The target is an SMP-30/gluconolactonase/LRE family protein from Chloroflexota, possibly a single domain of it. Its binding site spans several strands and nearby loops, with a mix of hydrophobic, polar and charged side chains.

Target sequence: MEVAPLHTRVEKQIQTAAGEIVLESHGGFPKDESNLYLLGADGKVIWKAEKPDPRTLYSRIKLNDDYTLSTYTINGHLCELDLKTGKIISSSSLS

The starting design is a 65-residue minibinder: LPRRFYEFFYANLIEVVEAMEAGAEEEPLEVDRRVLRRMYRAGLRELPSEGARRRFERVARAILA

All structures and binding effects here are predictions, and none has been measured in an experiment. Each round makes replacements in the parent, the best binder so far.

## Round 1: Positions 5 and 12

What does F5→L + N12→F do to the starting design? It ranks worse and is set aside. In the binder's first helix, F5 rests against target S70, L78 and E80, while N12 touches target R60. The variant cannot be placed reliably on the target, so its contacts are unknown, and neither replacement can be blamed alone.

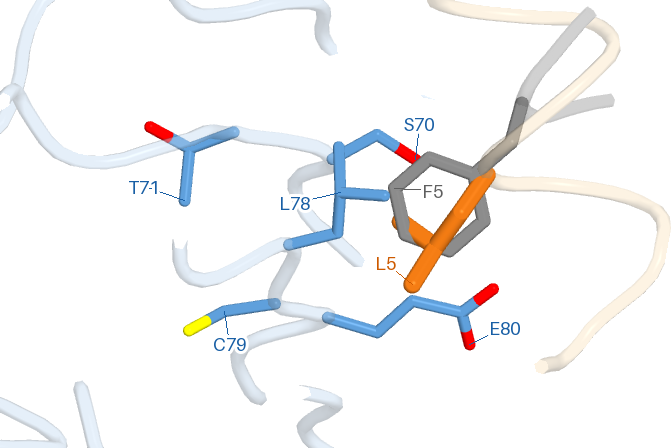
F5→L near target S70, L78 and E80, with the old side chain gray, the new one orange and target residues blue. These views use one predicted model apiece and draw its polar contacts as dashes; the text goes by what most predictions agree on, which may be fewer bonds.

## Round 2: Positions 18 and 28

How does E18→R + P28→E fare? Predicted affinity is higher, and this becomes the parent. Neither position, in the first and second helix respectively, holds a steady target contact before or after. Binder D32 gains packing against target R60 while R4 and F8 lose some of theirs, but these shifts do not clearly explain the gain.

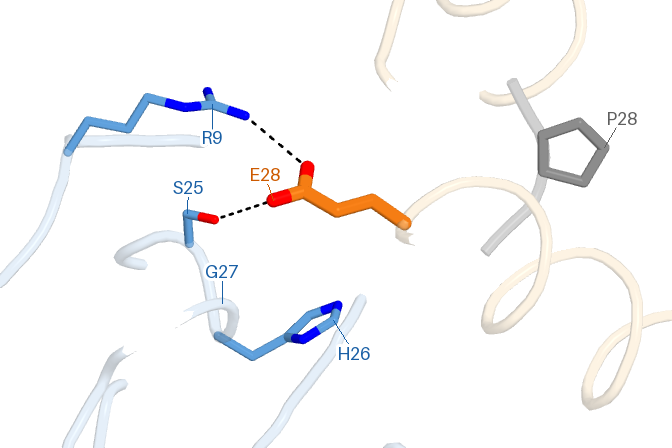
P28→E near target R9 and H26, with the old binder laid onto the new pose.

## Round 3: Positions 4 and 31

What follows from R4→N + V31→I? The predicted effect is positive, and both replacements carry forward. In the binder's opening loop, R4 forms salt bridges with target D66 and E80. The shorter N4 instead lies against target N64 and hydrogen-bonds to D66, while binder R3 takes up a bridge to D66 and P2 settles against target L78 and E80. The loop may fit better this way. On the second helix, I31 keeps valine's contact with target I74 but not with H26.

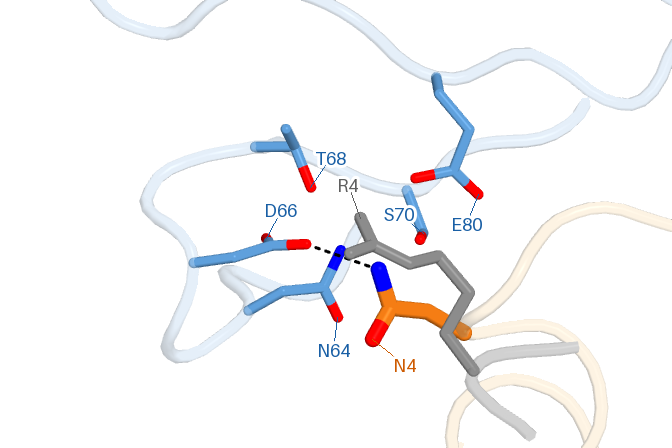
R4→N among target N64, D66, T68 and E80.

## Round 4: Positions 28 and 41

Does E28→D + R41→K change the ranking? It is about the same, so the parent stays. In this parent, E28 pairs with target R9 but also sits near the like-charged target E11, and R41 hydrogen-bonds to the backbone of target S95. Neither new residue keeps a steady contact. These interactions may add little overall, with attraction and repulsion perhaps cancelling at position 28.

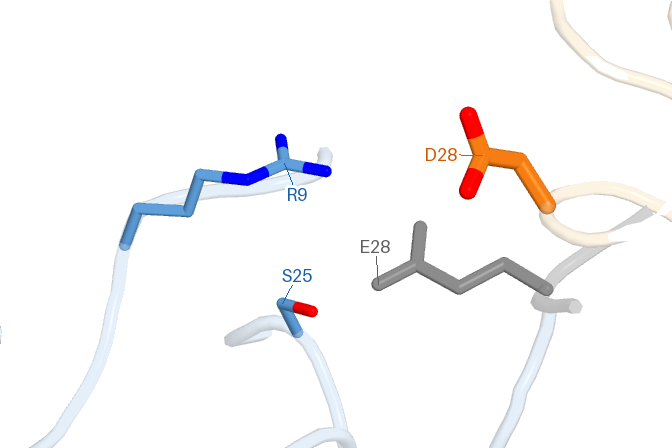
E28→D beside target R9 and S25.

## Round 5: Positions 32 and 39

What happens with D32→N + M39→W in the second helix? The pair is predicted to weaken binding greatly. Binder D32 hydrogen-bonds to target S59 and Y72 and forms a salt bridge with R60, while M39 lies against target Y72 and L94. No dependable bound structure emerges for the variant. Asparagine removes the charge that suits R60, and tryptophan may be too bulky for methionine's place.

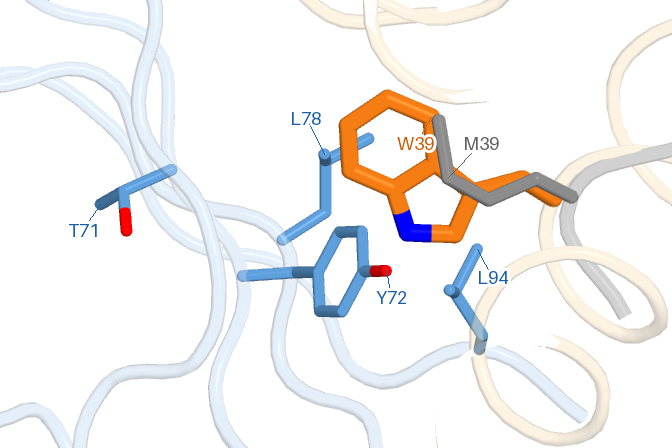
M39→W near target Y72, L78 and L94, with the variant laid onto the parent's pose.

## Round 6: Positions 31 and 42

How does the design respond to I31→F + A42→F? It ranks far worse. F31 adds target S59 and Y72 to the existing I74 contact, and F42 reaches target S92 and L94, where alanine only grazes L94. However, binder D32 loses its hydrogen bond to S59, and N12 and V16 lose packing on target Y72 and R60, respectively. The rings may be displacing more useful interactions than they add.

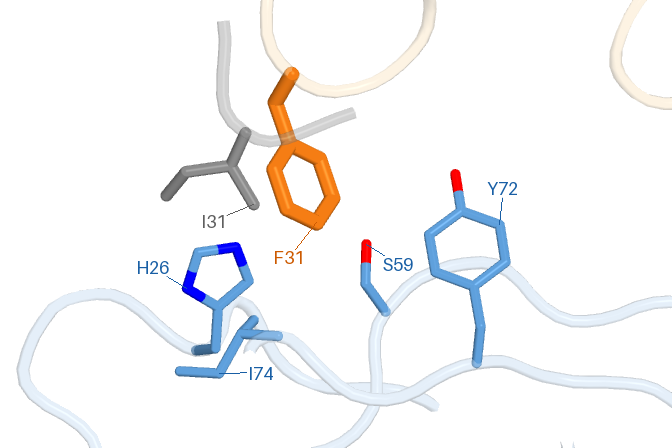
I31→F among target H26, S59, Y72 and I74.

## Round 7: Positions 38 and 39

What is the effect of R38→E + M39→I? Predicted affinity is much lower. Both positions still touch target L94, but E38 lacks arginine's hydrogen bond to the target S95 backbone, and I39 no longer reaches target Y72. Glutamate cannot donate a hydrogen bond to a backbone carbonyl, and branched isoleucine has less reach than methionine, so either could contribute.

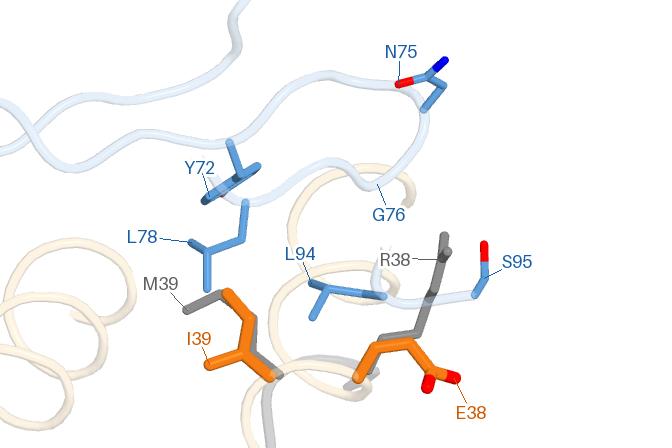
R38→E + M39→I beside target Y72, L94 and S95.

## Round 8: Positions 8, 15, 31 and 42

Where does F8→R + E15→Y + I31→W + A42→W lead? The predicted effect is strongly negative. In the parent, F8 sits among target I61, K62, S70, T71, Y72 and L78, and E15 pairs with target K12 and R60. The variant has no trustworthy placement. Plausible causes include a positive charge near K62, the missing acid at position 15, and bulky tryptophans where the parent meets target I74 and L94.

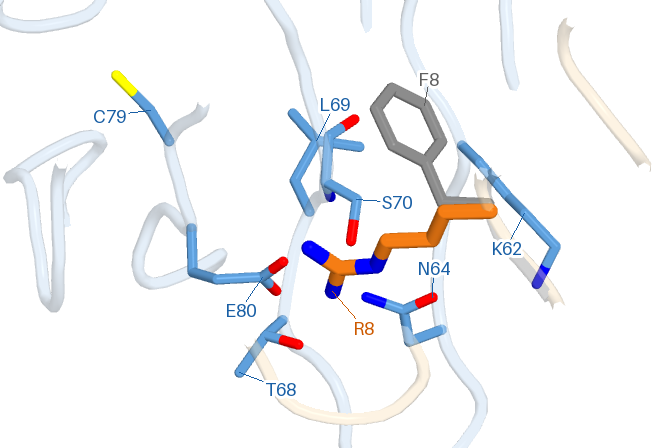
F8→R near target K62, S70 and E80, with the variant laid onto the parent's pose.

## Round 9: Positions 8, 10, 12 and 19

What about F8→M + Y10→F + N12→F + A19→E, all in the first helix? The set is predicted to strengthen binding and becomes the parent. M8 keeps contact with target S70, T71 and L78, while F12 spreads across target R60, I61, K62 and Y72, covering ground that F8 gives up. E19 turns a glancing contact with R60 into a salt bridge, despite the nearby target E11. Position 10 makes no steady contact in either form.

N12→F also belongs to the lower-ranked variant of round 1, so its value may depend on its neighbours. Here, flexible methionine might leave room for the ring.

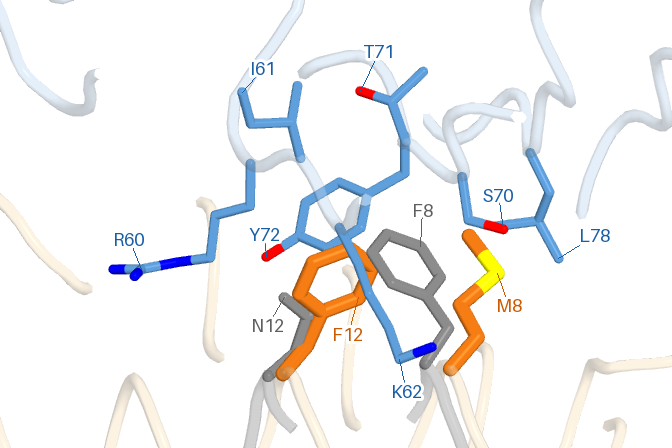
F8→M + N12→F against target R60, K62, S70, Y72 and L78.

## Round 10: Positions 38 and 45

How does R38→V + R45→L compare with the new parent? It ranks far worse. Binder R38 hydrogen-bonds to the backbone of target L94 and S95, and R45 also bonds to S95. V38 retains only packing against L94, and L45 has no lasting contact. This end of the target chain appears to favor long, positively charged hydrogen-bond donors.

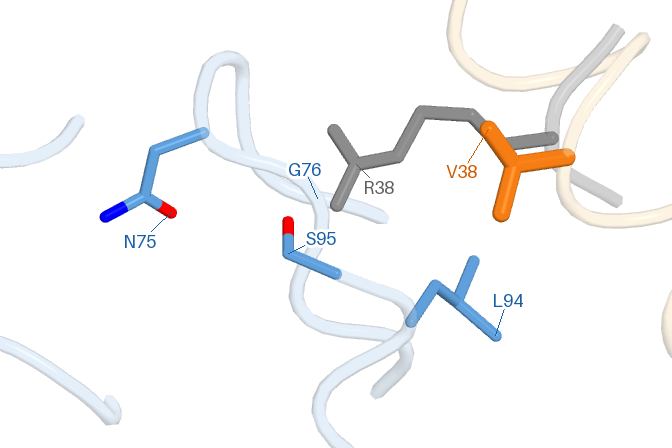
R38→V near target G76, L94 and S95.

## Round 11: Positions 16 and 19

What does V16→F + E19→K bring? Predicted affinity is much lower. F16 loses valine's contact with target R60. K19 gains a salt bridge with target E11 but puts a positive charge beside R60, which also loses its bridge to binder D32. Pairing with E11 seems a poor trade for disturbing the network around R60.

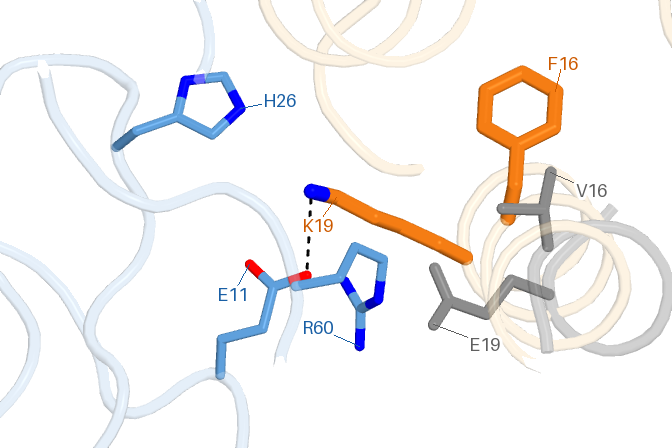
V16→F + E19→K near target E11, H26 and R60.

## Round 12: Positions 15 and 39

How does E15→M + M39→I turn out? It is predicted to weaken binding sharply. In the parent, E15 bridges target K12 and R60, and M39 rests on target L78 and L94. The variant's binding mode is uncertain, but neutral methionine cannot replace those salt bridges. As in round 7, M39→I comes with another replacement, so its own cost is unknown.

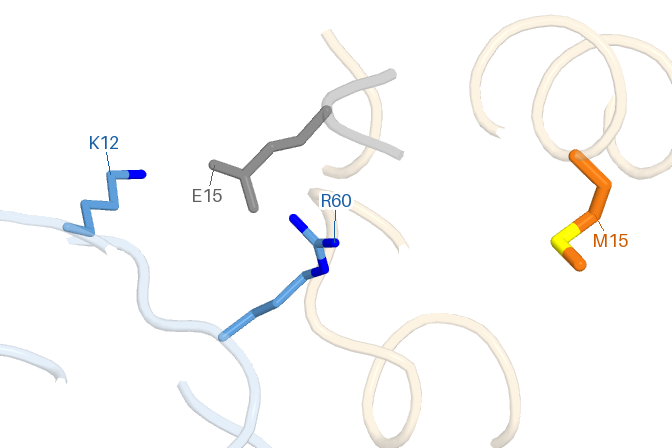
E15→M beside target K12 and R60, with the variant laid onto the parent's pose.

## Round 13: Positions 16, 31, 32 and 38

What comes of V16→Y + I31→Y + D32→W + R38→Q? The predicted effect is strongly negative. With no convincing bound arrangement, only the parent's contacts offer clues. Large rings replace the compact residues that meet target S59, R60, Y72 and I74, probably crowding that area while removing D32's charge. Glutamine also shortens the side chain that reaches the target's L94 and S95 backbone.

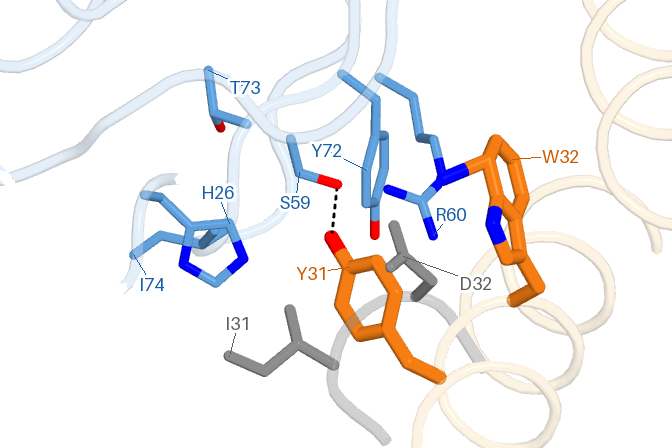
I31→Y + D32→W with target S59, R60, Y72 and I74.

## Round 14: Positions 15, 31, 35 and 38

Where does E15→D + I31→D + V35→I + R38→Q stand? It ranks worse than the parent. D15 keeps the charge but only brushes target K12 and R60, suggesting that glutamate's length matters. D31 contacts target H26 instead of I74, while I35 stays against target Y72. Q38 still touches target L94 but loses arginine's backbone hydrogen bonds.

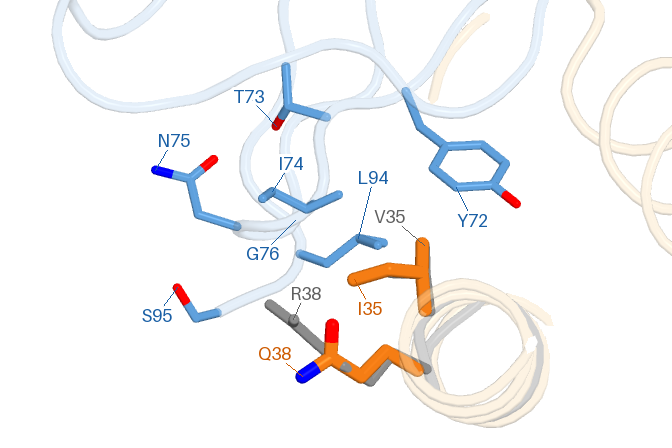
V35→I + R38→Q near target Y72, I74, L94 and S95.

## Round 15: Positions 4, 8, 15 and 16

What results from N4→H + M8→T + E15→Q + V16→Y? Predicted affinity is far lower. H4 hydrogen-bonds to target D66 instead of N64 and S70. T8 bonds to S70 but gives up packing on target T71 and L78. Q15 loses the bridges to target K12 and R60, Y16 has no steady contact, and binder E19 also loses its bridge to R60. The new hydrogen bonds apparently cannot offset the lost packing and charge pairing.

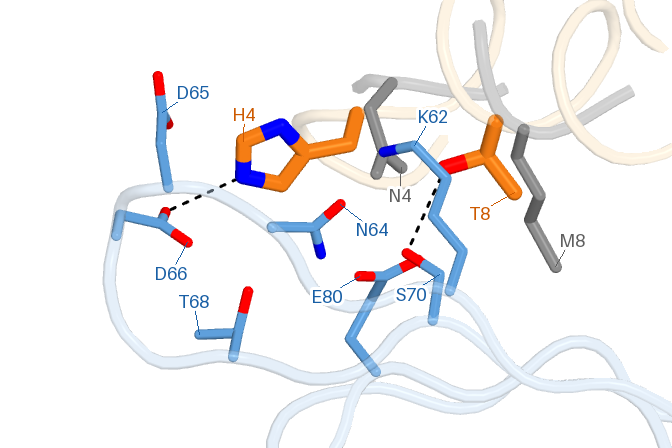
N4→H + M8→T among target K62, N64, D66 and S70.

## Round 16: Positions 2, 5, 32 and 45

How does P2→I + F5→Y + D32→E + R45→K perform? It is predicted to weaken binding greatly. Position 2 shifts from target L78 to E80 and I89, and Y5 adds contacts with target S92 and L94. Meanwhile, E32 keeps the hydrogen bond to target S59 but loses the bond to Y72 and the bridge to R60. K45 scarcely reaches target S95, and binder N4 loses its hydrogen bonds. Keeping a charge may not be enough when the geometry changes.

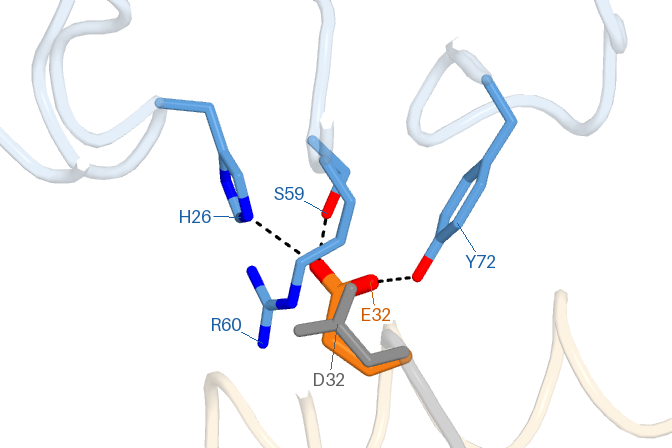
D32→E beside target S59, R60 and Y72.

## What this target wants

The best design is the one from round 9, which ranks far better than the start and has a confidently predicted interface. It carries R4→N + F8→M + Y10→F + N12→F + E18→R + A19→E + P28→E + V31→I.

Final sequence: LPRNFYEMFFAFLIEVVREMEAGAEEEELEIDRRVLRRMYRAGLRELPSEGARRRFERVARAILA

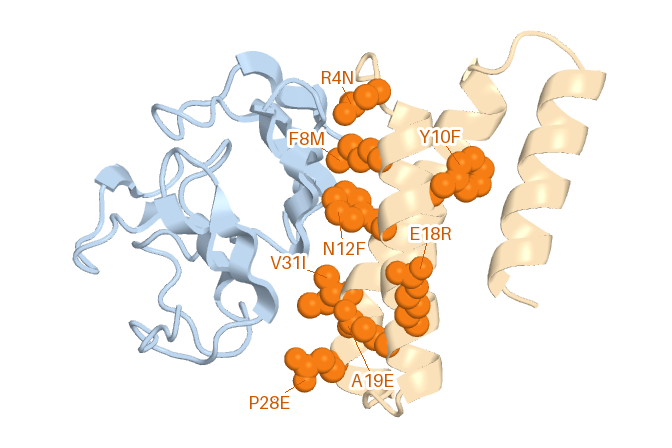
The final complex, with the target pale blue, the binder pale orange and side chains that differ from the start as orange spheres.

Because replacements always come in groups, preferences at single positions are inferences. The predictions favor acids around target R60: aspartate at binder position 32, which also bonds to target S59 and Y72, and glutamates at 15 and 19, the former also reaching target K12.

They favor hydrophobic cover over the target strands around Y72 and L78, supplied by binder P2, F5, M8, F12, V35 and M39, with compact V16 and I31 against target R60 and I74. At the edges, they favor asparagine at binder position 4 for target N64 and S70, and arginines at 38 and 45 for the end of the target chain.

The changes to avoid, according to these predictions, are neutralizing or resizing the acids at binder positions 15 and 32, placing a positive charge near target R60, adding large rings at 16, 31 or 42, and giving up binder R38 or M39.